Interface mutations in an antibody Fv designed against a STAS domain protein

The starting design is an antibody Fv modelled against a largely helical face of a STAS domain-containing protein from Candidatus Falkowbacteria. Every structure and every effect on binding described here is computed, and none is measured. Residues are numbered sequentially along each chain, not by an antibody convention.

Target sequence: MIKLSRKEIDMHSIPMEERGDIVILRLDGPLDPAHANALQHYLAILLTAGWKKVIIDMNEVSAILSYGCGTLTHLIKEAKQNGMQMKFFGFQPEPKAVLERNNIDKILPCYATEEEAIASFSS

Starting design: VH: QVQLQESGPGLVKPSETLSLTCAVSGYSISNFQSLGWIRQPPGKGLEWIGSIHYSGVTNYNPSLKSRVTISVDTSKNQFSLKLSSVTAADTAVYYCAGTPKSNINRSNWGQGTLVTVSS VL: QSVLTQPPSVSAAPGQKVTISCSGSSSSLGDKPVSWYQQLPGTAPKKLIYDNNKRLSGIPDRFSGSKSGTSATLGITGLQTGDEADYYCGTPSVLLGIVFGGGTKLEIK

In silico complex, binder last:
């Protein structure tokens, strides 16, 4: 019988970094349903706290499944509806190809580097 | 119409676990963007304890993280707080709160419940 | 000791105006959105202002917010005895969720 507390079994936490008024979420692994749901739920917490500028680090995202594509589309729309700017950087080649095949790249603010994504809030 | 109501023992002995439940009525707990617990020691200011999404994703105040667990029970439309190893410093009014998806800038707070840690 | 510093109290007569300050650092306040909460005696806090200067629906326009540098200000004009309360500022933090100021007691004399 497992007797561990909830906090000892947090399998889907996403590292968050604060840079002034910007939060950077560092994704790791494939954007499958579990990781996509975690991202959606962390975003909900950030929206409630009042954050308006979020960057998603995709450098360690190895794959984007069809559920993940739908999640990214939904998150961009939800963020926009609530006055939050959501931006992405660091797509690996295969995930980037997935976005392009589905024409999602045209609606995602994507940047090559973290620095470019951060700088994009100043223009 | 939306109501949050804290419940639980008002007196807890030192070293034991403080346990509170927040019951939500008039609104499904799954329609909140975030649910949270805040406390206020008598005569003092507000301290955020932690937040939870109804799916189970949590974020805790680092000063309390080793002792705190927040959980949700969607079937009962409730969420809970457990704070282990309490001392007199944990005596406070405890509030539950929720931010509805329909207006992320609004917070619905419970009335608060005093929990006293004393022998 | 609070990351966000507020005066412990302010006072004014009915009909007058008052300002309540909230001071922080570049990291604790800076460019971050500021919220303001009112806590009437014996009640839970109620959010008044979000995003520095935007009023929640139902909040009278005699409540206003502003921010400059590492300081934010809640302004209240046309003071009424029902405004006697504790007022808190708050900012987001990835480490602390929401960081509240120490609170300011407004006394109406």
């Amino acid at each position: 019988m497992i007797k561990l507390s909830r906090k000892e079994i947090d399998m889907h936490s996403i590292p968050m970094e604060e840079r002034g008024d910007i939060v950077i979420l560092r994704l790791d692994g494939p954007l499958d349903p579990a990781h996509a749901n975690a991202l959606q739920h962390y975003l909900a917490i950030l929206l409630t706290a009042g954050w308006k500028k979020v960057i998603i680090d995709m450098n360690e995202v190895s794959a984007i499944l069809s559920y993940g594509c739908g999640t990214l589309t939904h998150l961009i729309k939800e963020a926009k509806q609530n006055g939050m700017q959501m931006k992405f950087f660091g797509f690996q080649p295969e995930p980037k190809a997935v976005l392009e095949r589905n024409n999602i790249d045209k609606i995602l603010p994507c940047y090559a580097t973290e620095e470019e994504a951060i700088a994009s809030f100043s223009s | 119409q939306v109501q949050l109501q804290e419940s639980g023992p008002g007196l807890v002995k030192p070293s034991e676990t403080l346990s509170l439940t927040c019951a939500v009525s008039g609104y499904s707990i799954s329609n909140f963007q975030s649910l949270g617990w805040i406390r206020q020691p008598p005569g003092k200011g507000l301290e955020w304890i932690g937040s939870i999404h109804y799916s189970g994703v949590t974020n805790y105040n680092p000063s309390l993280k080793s002792r705190v667990t927040i959980s949700v029970d969607t079937s009962k439309n409730q969420f809970s707080l457990k704070l282990s190893s309490v001392t007199a410093a944990d005596t406070a009014v405890y509030y539950c709160a929720g931010t509805p998806k329909s207006n992320i800038n609004r917070s619905n707070w419970g009335q608060g419940t005093l929990v006293t840690v004393s022998s | 000791q609070s990351v966000l510093t507020q005066p412990p109290s302010v006072s004014a007569a009915p009909g007058q105006k008052v300002t309540i300050s909230c001071s922080g650092s570049s990291s604790s306040l800076g460019d971050k959105p500021v919220s303001w909460y009112q806590q009437l005696p014996g009640t839970a806090p109620k959010k008044l202002i979000y995003d520095n200067n935007k009023r929640l629906s139902g909040i009278p326009d005699r409540f206003s917010g502003s921010k400059s540098g590492t300081s934010a200000t809640l302004g209240i004009t046309g003071l009424q005895t029902g405004d006697e309360a504790d007022y808190y500022c708050g900012t987001p933090s990835v480490l602390l969720g929401i960081v509240f100021g120490g609170g300011t007691k407004l006394e109406i004399k």

Heavy-chain His53, Ser55 and Val57 gather around target His41, while heavy-chain Ser34 and Thr99 rest on target Thr48 further along the same helix. Light-chain Pro92 and Val94 cover a hydrophobic patch around target Trp51, and light-chain Lys32 and Asp51 form salt bridges with target Glu18 and Lys52, respectively. This design is the current lead until a variant improves on it.

1. Light-chain p.Ser27Thr alters a CDR-L1 residue that only grazes target Glu18. Predicted binding is about level with the current lead, which is retained. The pose shifts and Thr27 makes no lasting target contact, suggesting a peripheral position.

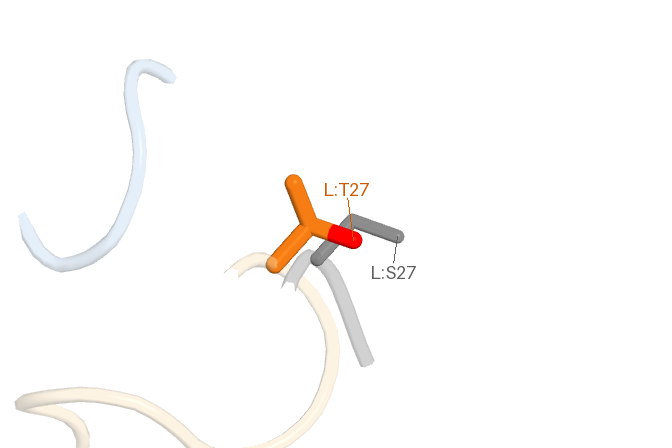
Light-chain p.Ser27Thr, with the old side chain gray and the new one orange; target residues, blue in the close-ups, are here too distant to be drawn. Only one of the repeated predictions is pictured each time, with dashes for its possible hydrogen bonds; the text follows the consensus of the predictions, so the two can differ.

2. Light-chain p.Ser93Leu replaces a CDR-L3 serine in marginal contact with target Glu18 and Trp51. The model suggests that this leaves affinity far lower than before. No reliable pose emerges; a bulky nonpolar side chain may disturb the loop that presents the neighbouring Pro92 and Val94.

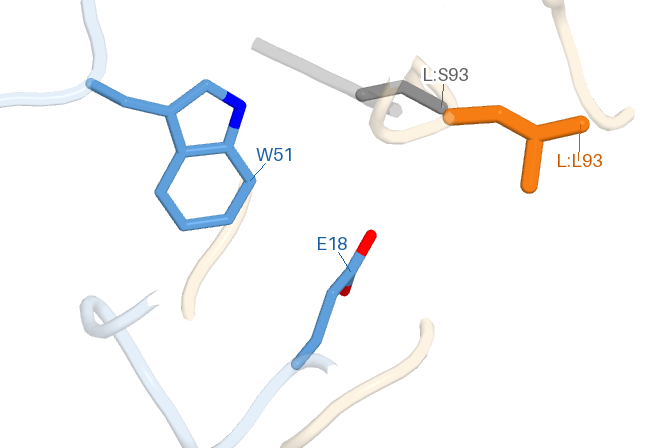
Light-chain p.Ser93Leu beside target Glu18 and Trp51.

3. Heavy-chain p.His53Tyr is combined with light-chain p.Asp31Ser. The CDR-H2 histidine lies against target His41, and the CDR-L1 aspartate against the like-charged target Asp21. The pair appears inconsequential for predicted binding and is not carried forward. In a shifted pose, Tyr53 meets target Ile45 while Ser31 stays against target Asp21.

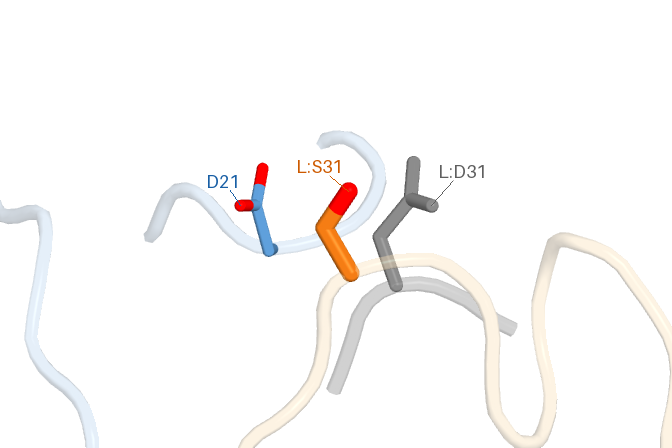
Light-chain p.Asp31Ser beside target Asp21.

4. Light-chain p.Asp31Ser is next made alone, removing the negative charge near target Asp21. Versus the current lead, it is predicted to bind worse. The variant cannot be placed with confidence, and the original contacts do not explain the loss, since relieving repulsion would ordinarily help. Heavy-chain Tyr53 may have offset this cost in step 3.

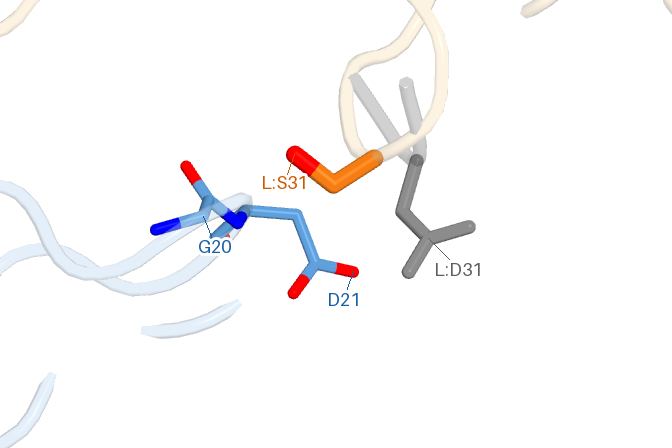
Light-chain p.Asp31Ser laid onto the earlier design's pose, with target Gly20 and Asp21.

5. Heavy-chain p.Asn103Asp introduces a charge at a CDR-H3 position without a stable target contact. The computed result for binding is parity with the current lead, which stays unchanged. Asp103 likewise fails to engage the target, which probably accounts for the lack of effect.

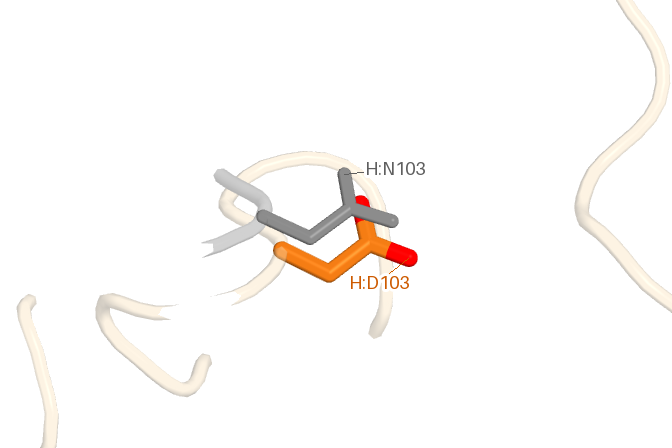
Heavy-chain p.Asn103Asp, with no target residue near enough to draw.

6. Light-chain p.Asp31Glu and p.Asp51Tyr together lengthen the acid beside target Asp21 and replace the CDR-L2 partner of target Lys52. Modelled affinity is lower than before. No dependable pose is obtained. Tyrosine cannot preserve the salt bridge, a plausible cause, but the two mutations cannot be separated here.

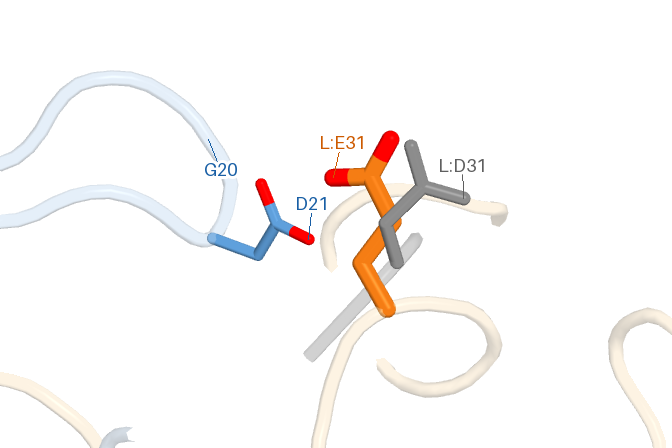
Light-chain p.Asp31Glu beside target Gly20 and Asp21.

7. Light-chain p.Pro92Arg replaces the CDR-L3 proline that rests on target Ala49 and Trp51. The mutation appears detrimental to predicted binding. Its contacts are uncertain, but a long, charged side chain is probably a poor substitute for a compact ring on this nonpolar surface.

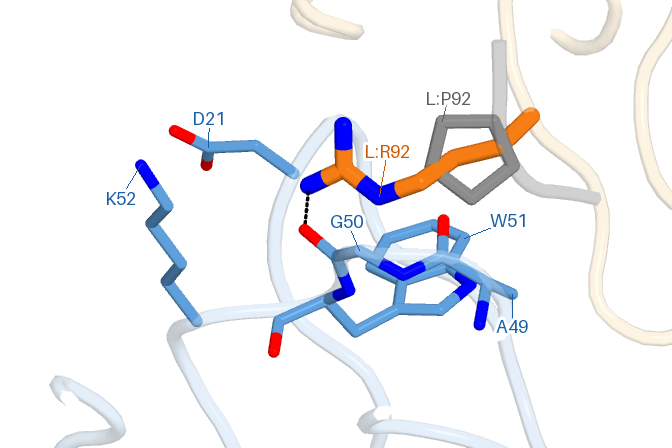
Light-chain p.Pro92Arg among target Asp21, Ala49, Gly50, Trp51 and Lys52.

8. Light-chain p.Asp31Gly removes the side chain that lies against target Asp21. The variant is expected to bind worse than the current lead. It has no well-defined pose; added flexibility in CDR-L1 may contribute, although that would not readily explain the loss with serine.

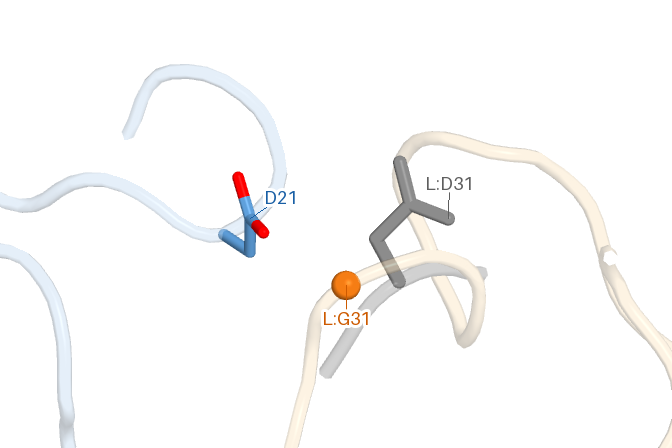
Light-chain p.Asp31Gly beside target Asp21.

9. Light-chain p.Asp31Tyr puts an aromatic ring in place of the same neighbour of target Asp21. The prediction for binding is a loss relative to the current lead. Again the complex is poorly defined. Since small and large replacements both fare worse on their own, aspartate may support the local loop conformation in a way its contacts do not reveal.

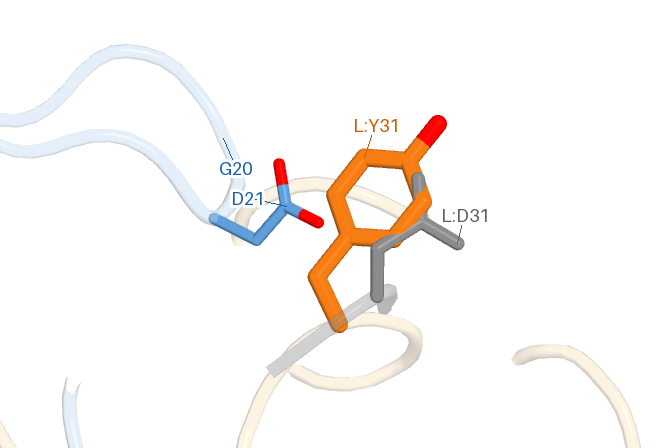
Light-chain p.Asp31Tyr beside target Gly20 and Asp21.

10. Light-chain p.Pro92Ser substitutes a small polar residue for the proline on target Ala49 and Trp51. The model suggests lower affinity than before. No trustworthy pose results. Taken with arginine, this points to a need for proline's nonpolar ring or its backbone constraint, rather than small size alone.

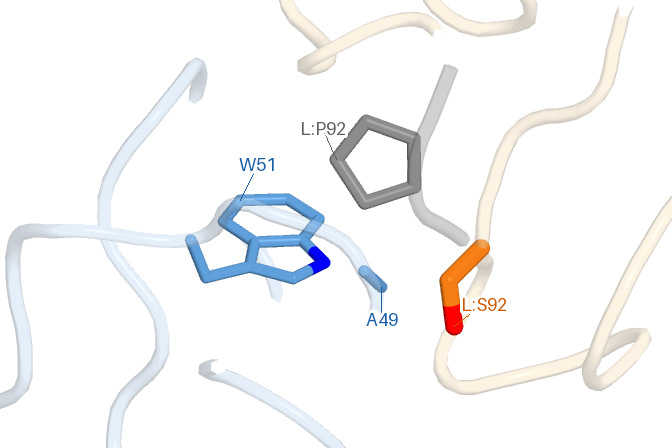
Light-chain p.Pro92Ser beside target Ala49 and Trp51.

11. Heavy-chain p.Ile104Val shortens a CDR-H3 side chain that touches target Leu47 and Asn82. It appears beneficial to predicted binding, and the variant becomes the current lead. Val104 keeps the contact with Asn82 and gives up Leu47. The smaller branched residue may fit more easily, though the contacts alone do not explain the gain.

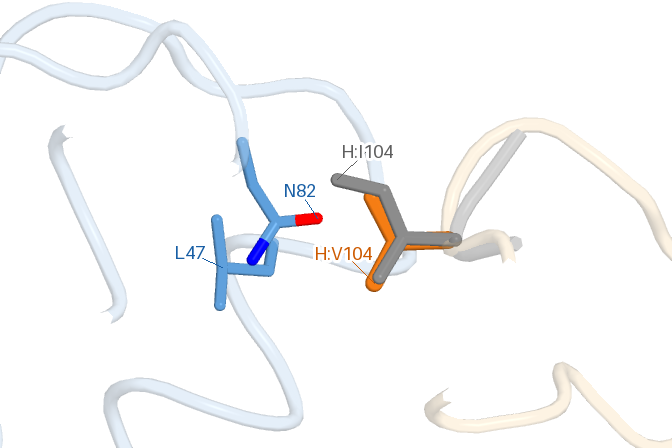
Heavy-chain p.Ile104Val beside target Leu47 and Asn82.

12. Heavy-chain p.Asn103Asp and light-chain p.Ser93Asn are added together. Asn103 has no persistent target contact, and Ser93 only brushes target Glu18 and Trp51. Versus the current lead, the variant is predicted to bind better, and both mutations are carried forward. Contacts at both positions are essentially unchanged and offer no explanation. The neutral result of step 5 hints at a role for Asn93, which unlike leucine is polar, but the background differs and neither mutation can be credited alone.

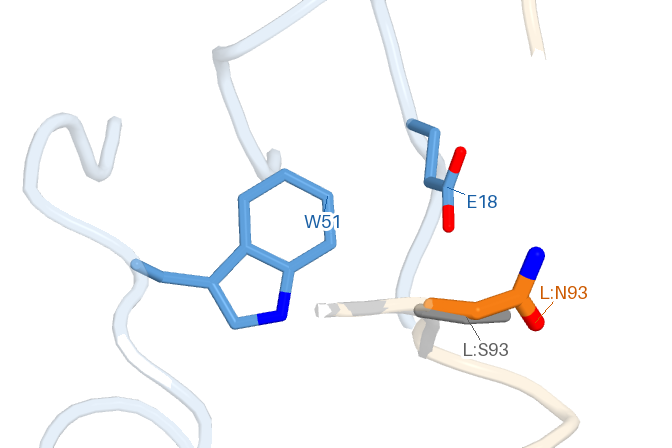
Light-chain p.Ser93Asn beside target Glu18 and Trp51.

13. Heavy-chain p.Thr99Ile and light-chain p.Asp31Glu enlarge residues that lie against target Thr48 and Asp21, respectively. Computed binding shows a large loss relative to the current lead. No reliable arrangement is found. Isoleucine may crowd the target helix, but the glutamate also features in the loss at step 6, so either could be responsible.

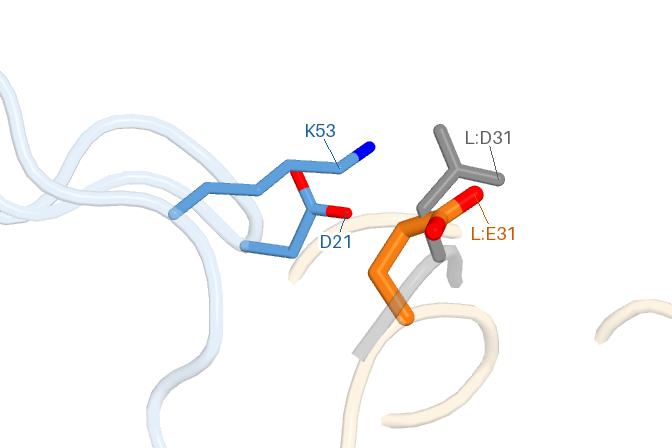
Light-chain p.Asp31Glu beside target Asp21 and Lys53.

14. Heavy-chain p.Asn105Asp changes a CDR-H3 residue that, in the current lead, hydrogen-bonds to target Lys52. The model suggests far higher affinity than before, and this variant becomes the current lead. Asp105 forms a salt bridge with Lys52, and adding a complementary charge with little change in shape probably underlies the gain. The pose also shifts. Heavy-chain Gln33 exchanges its hydrogen bond to target Glu78 for contact with Leu47, and heavy-chain His53 moves from target His41 to Ala44. Heavy-chain Ser51 reaches target Thr48, while heavy-chain Ser55 loses its hydrogen bond to target His41.

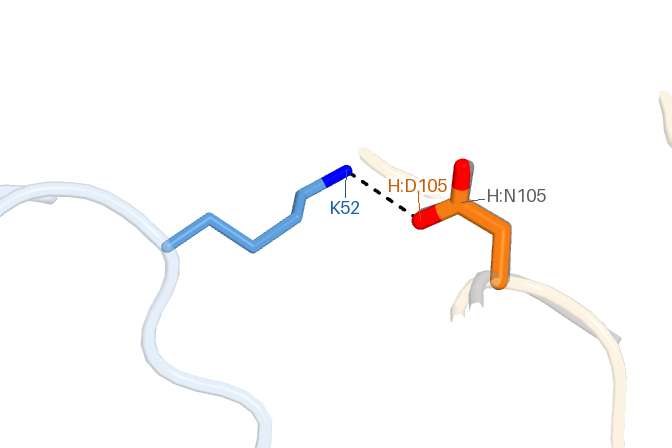
Heavy-chain p.Asn105Asp beside target Lys52, with the old binder laid onto the new pose.

15. Light-chain p.Gly97Asn adds a side chain at a CDR-L3 position in slight contact with target Ala49. It appears strongly detrimental to predicted binding and is not retained. The new contacts cannot be established; there may be too little room for asparagine, or the loop may need glycine's backbone freedom.

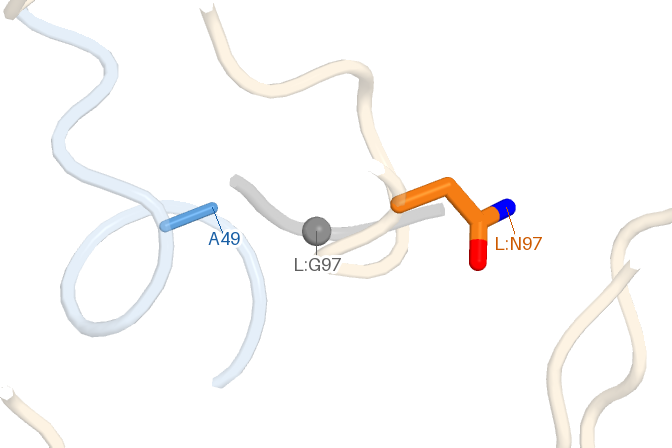
Light-chain p.Gly97Asn beside target Ala49.

The best design overall is that of step 14, carrying heavy-chain p.Asn103Asp, p.Ile104Val and p.Asn105Asp with light-chain p.Ser93Asn. It is predicted to bind far better than the starting design, and its interface is modelled with confidence.

Final design: VH: QVQLQESGPGLVKPSETLSLTCAVSGYSISNFQSLGWIRQPPGKGLEWIGSIHYSGVTNYNPSLKSRVTISVDTSKNQFSLKLSSVTAADTAVYYCAGTPKSDVDRSNWGQGTLVTVSS VL: QSVLTQPPSVSAAPGQKVTISCSGSSSSLGDKPVSWYQQLPGTAPKKLIYDNNKRLSGIPDRFSGSKSGTSATLGITGLQTGDEADYYCGTPNVLLGIVFGGGTKLEIK

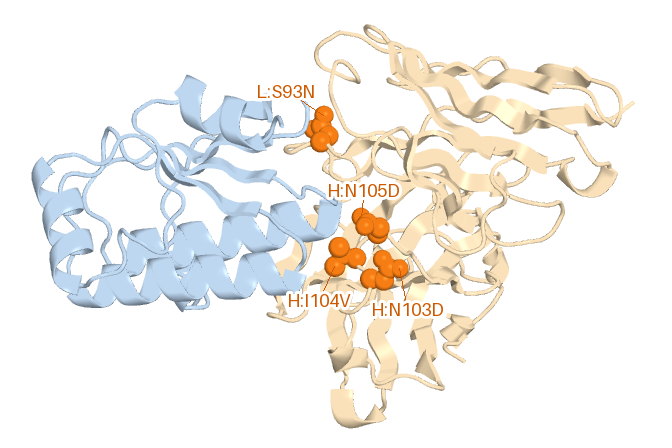
The final complex, with the target pale blue, the binder pale orange and the side chains that differ from the start as orange spheres.

The predictions favor a binder that combines charge pairing with close nonpolar packing. Acids at heavy-chain 105 and light-chain 51 engage target Lys52, and light-chain Lys32 pairs with target Glu18. Light-chain Pro92, Val94 and Ile98 cover the patch around target Ala49 and Trp51, while heavy-chain His53, Val57 and Asn59 follow the target helix from His41 to Thr48, and heavy-chain Tyr54 hydrogen-bonds to target Glu78 and Asn82. Several of these roles rest on the modelled structure alone. Valine is preferred to isoleucine at heavy-chain 104, and a small polar residue to leucine at light-chain 93. The predictions argue against replacing light-chain Pro92, enlarging light-chain Gly97, or mutating light-chain Asp31 merely because it sits near a like charge.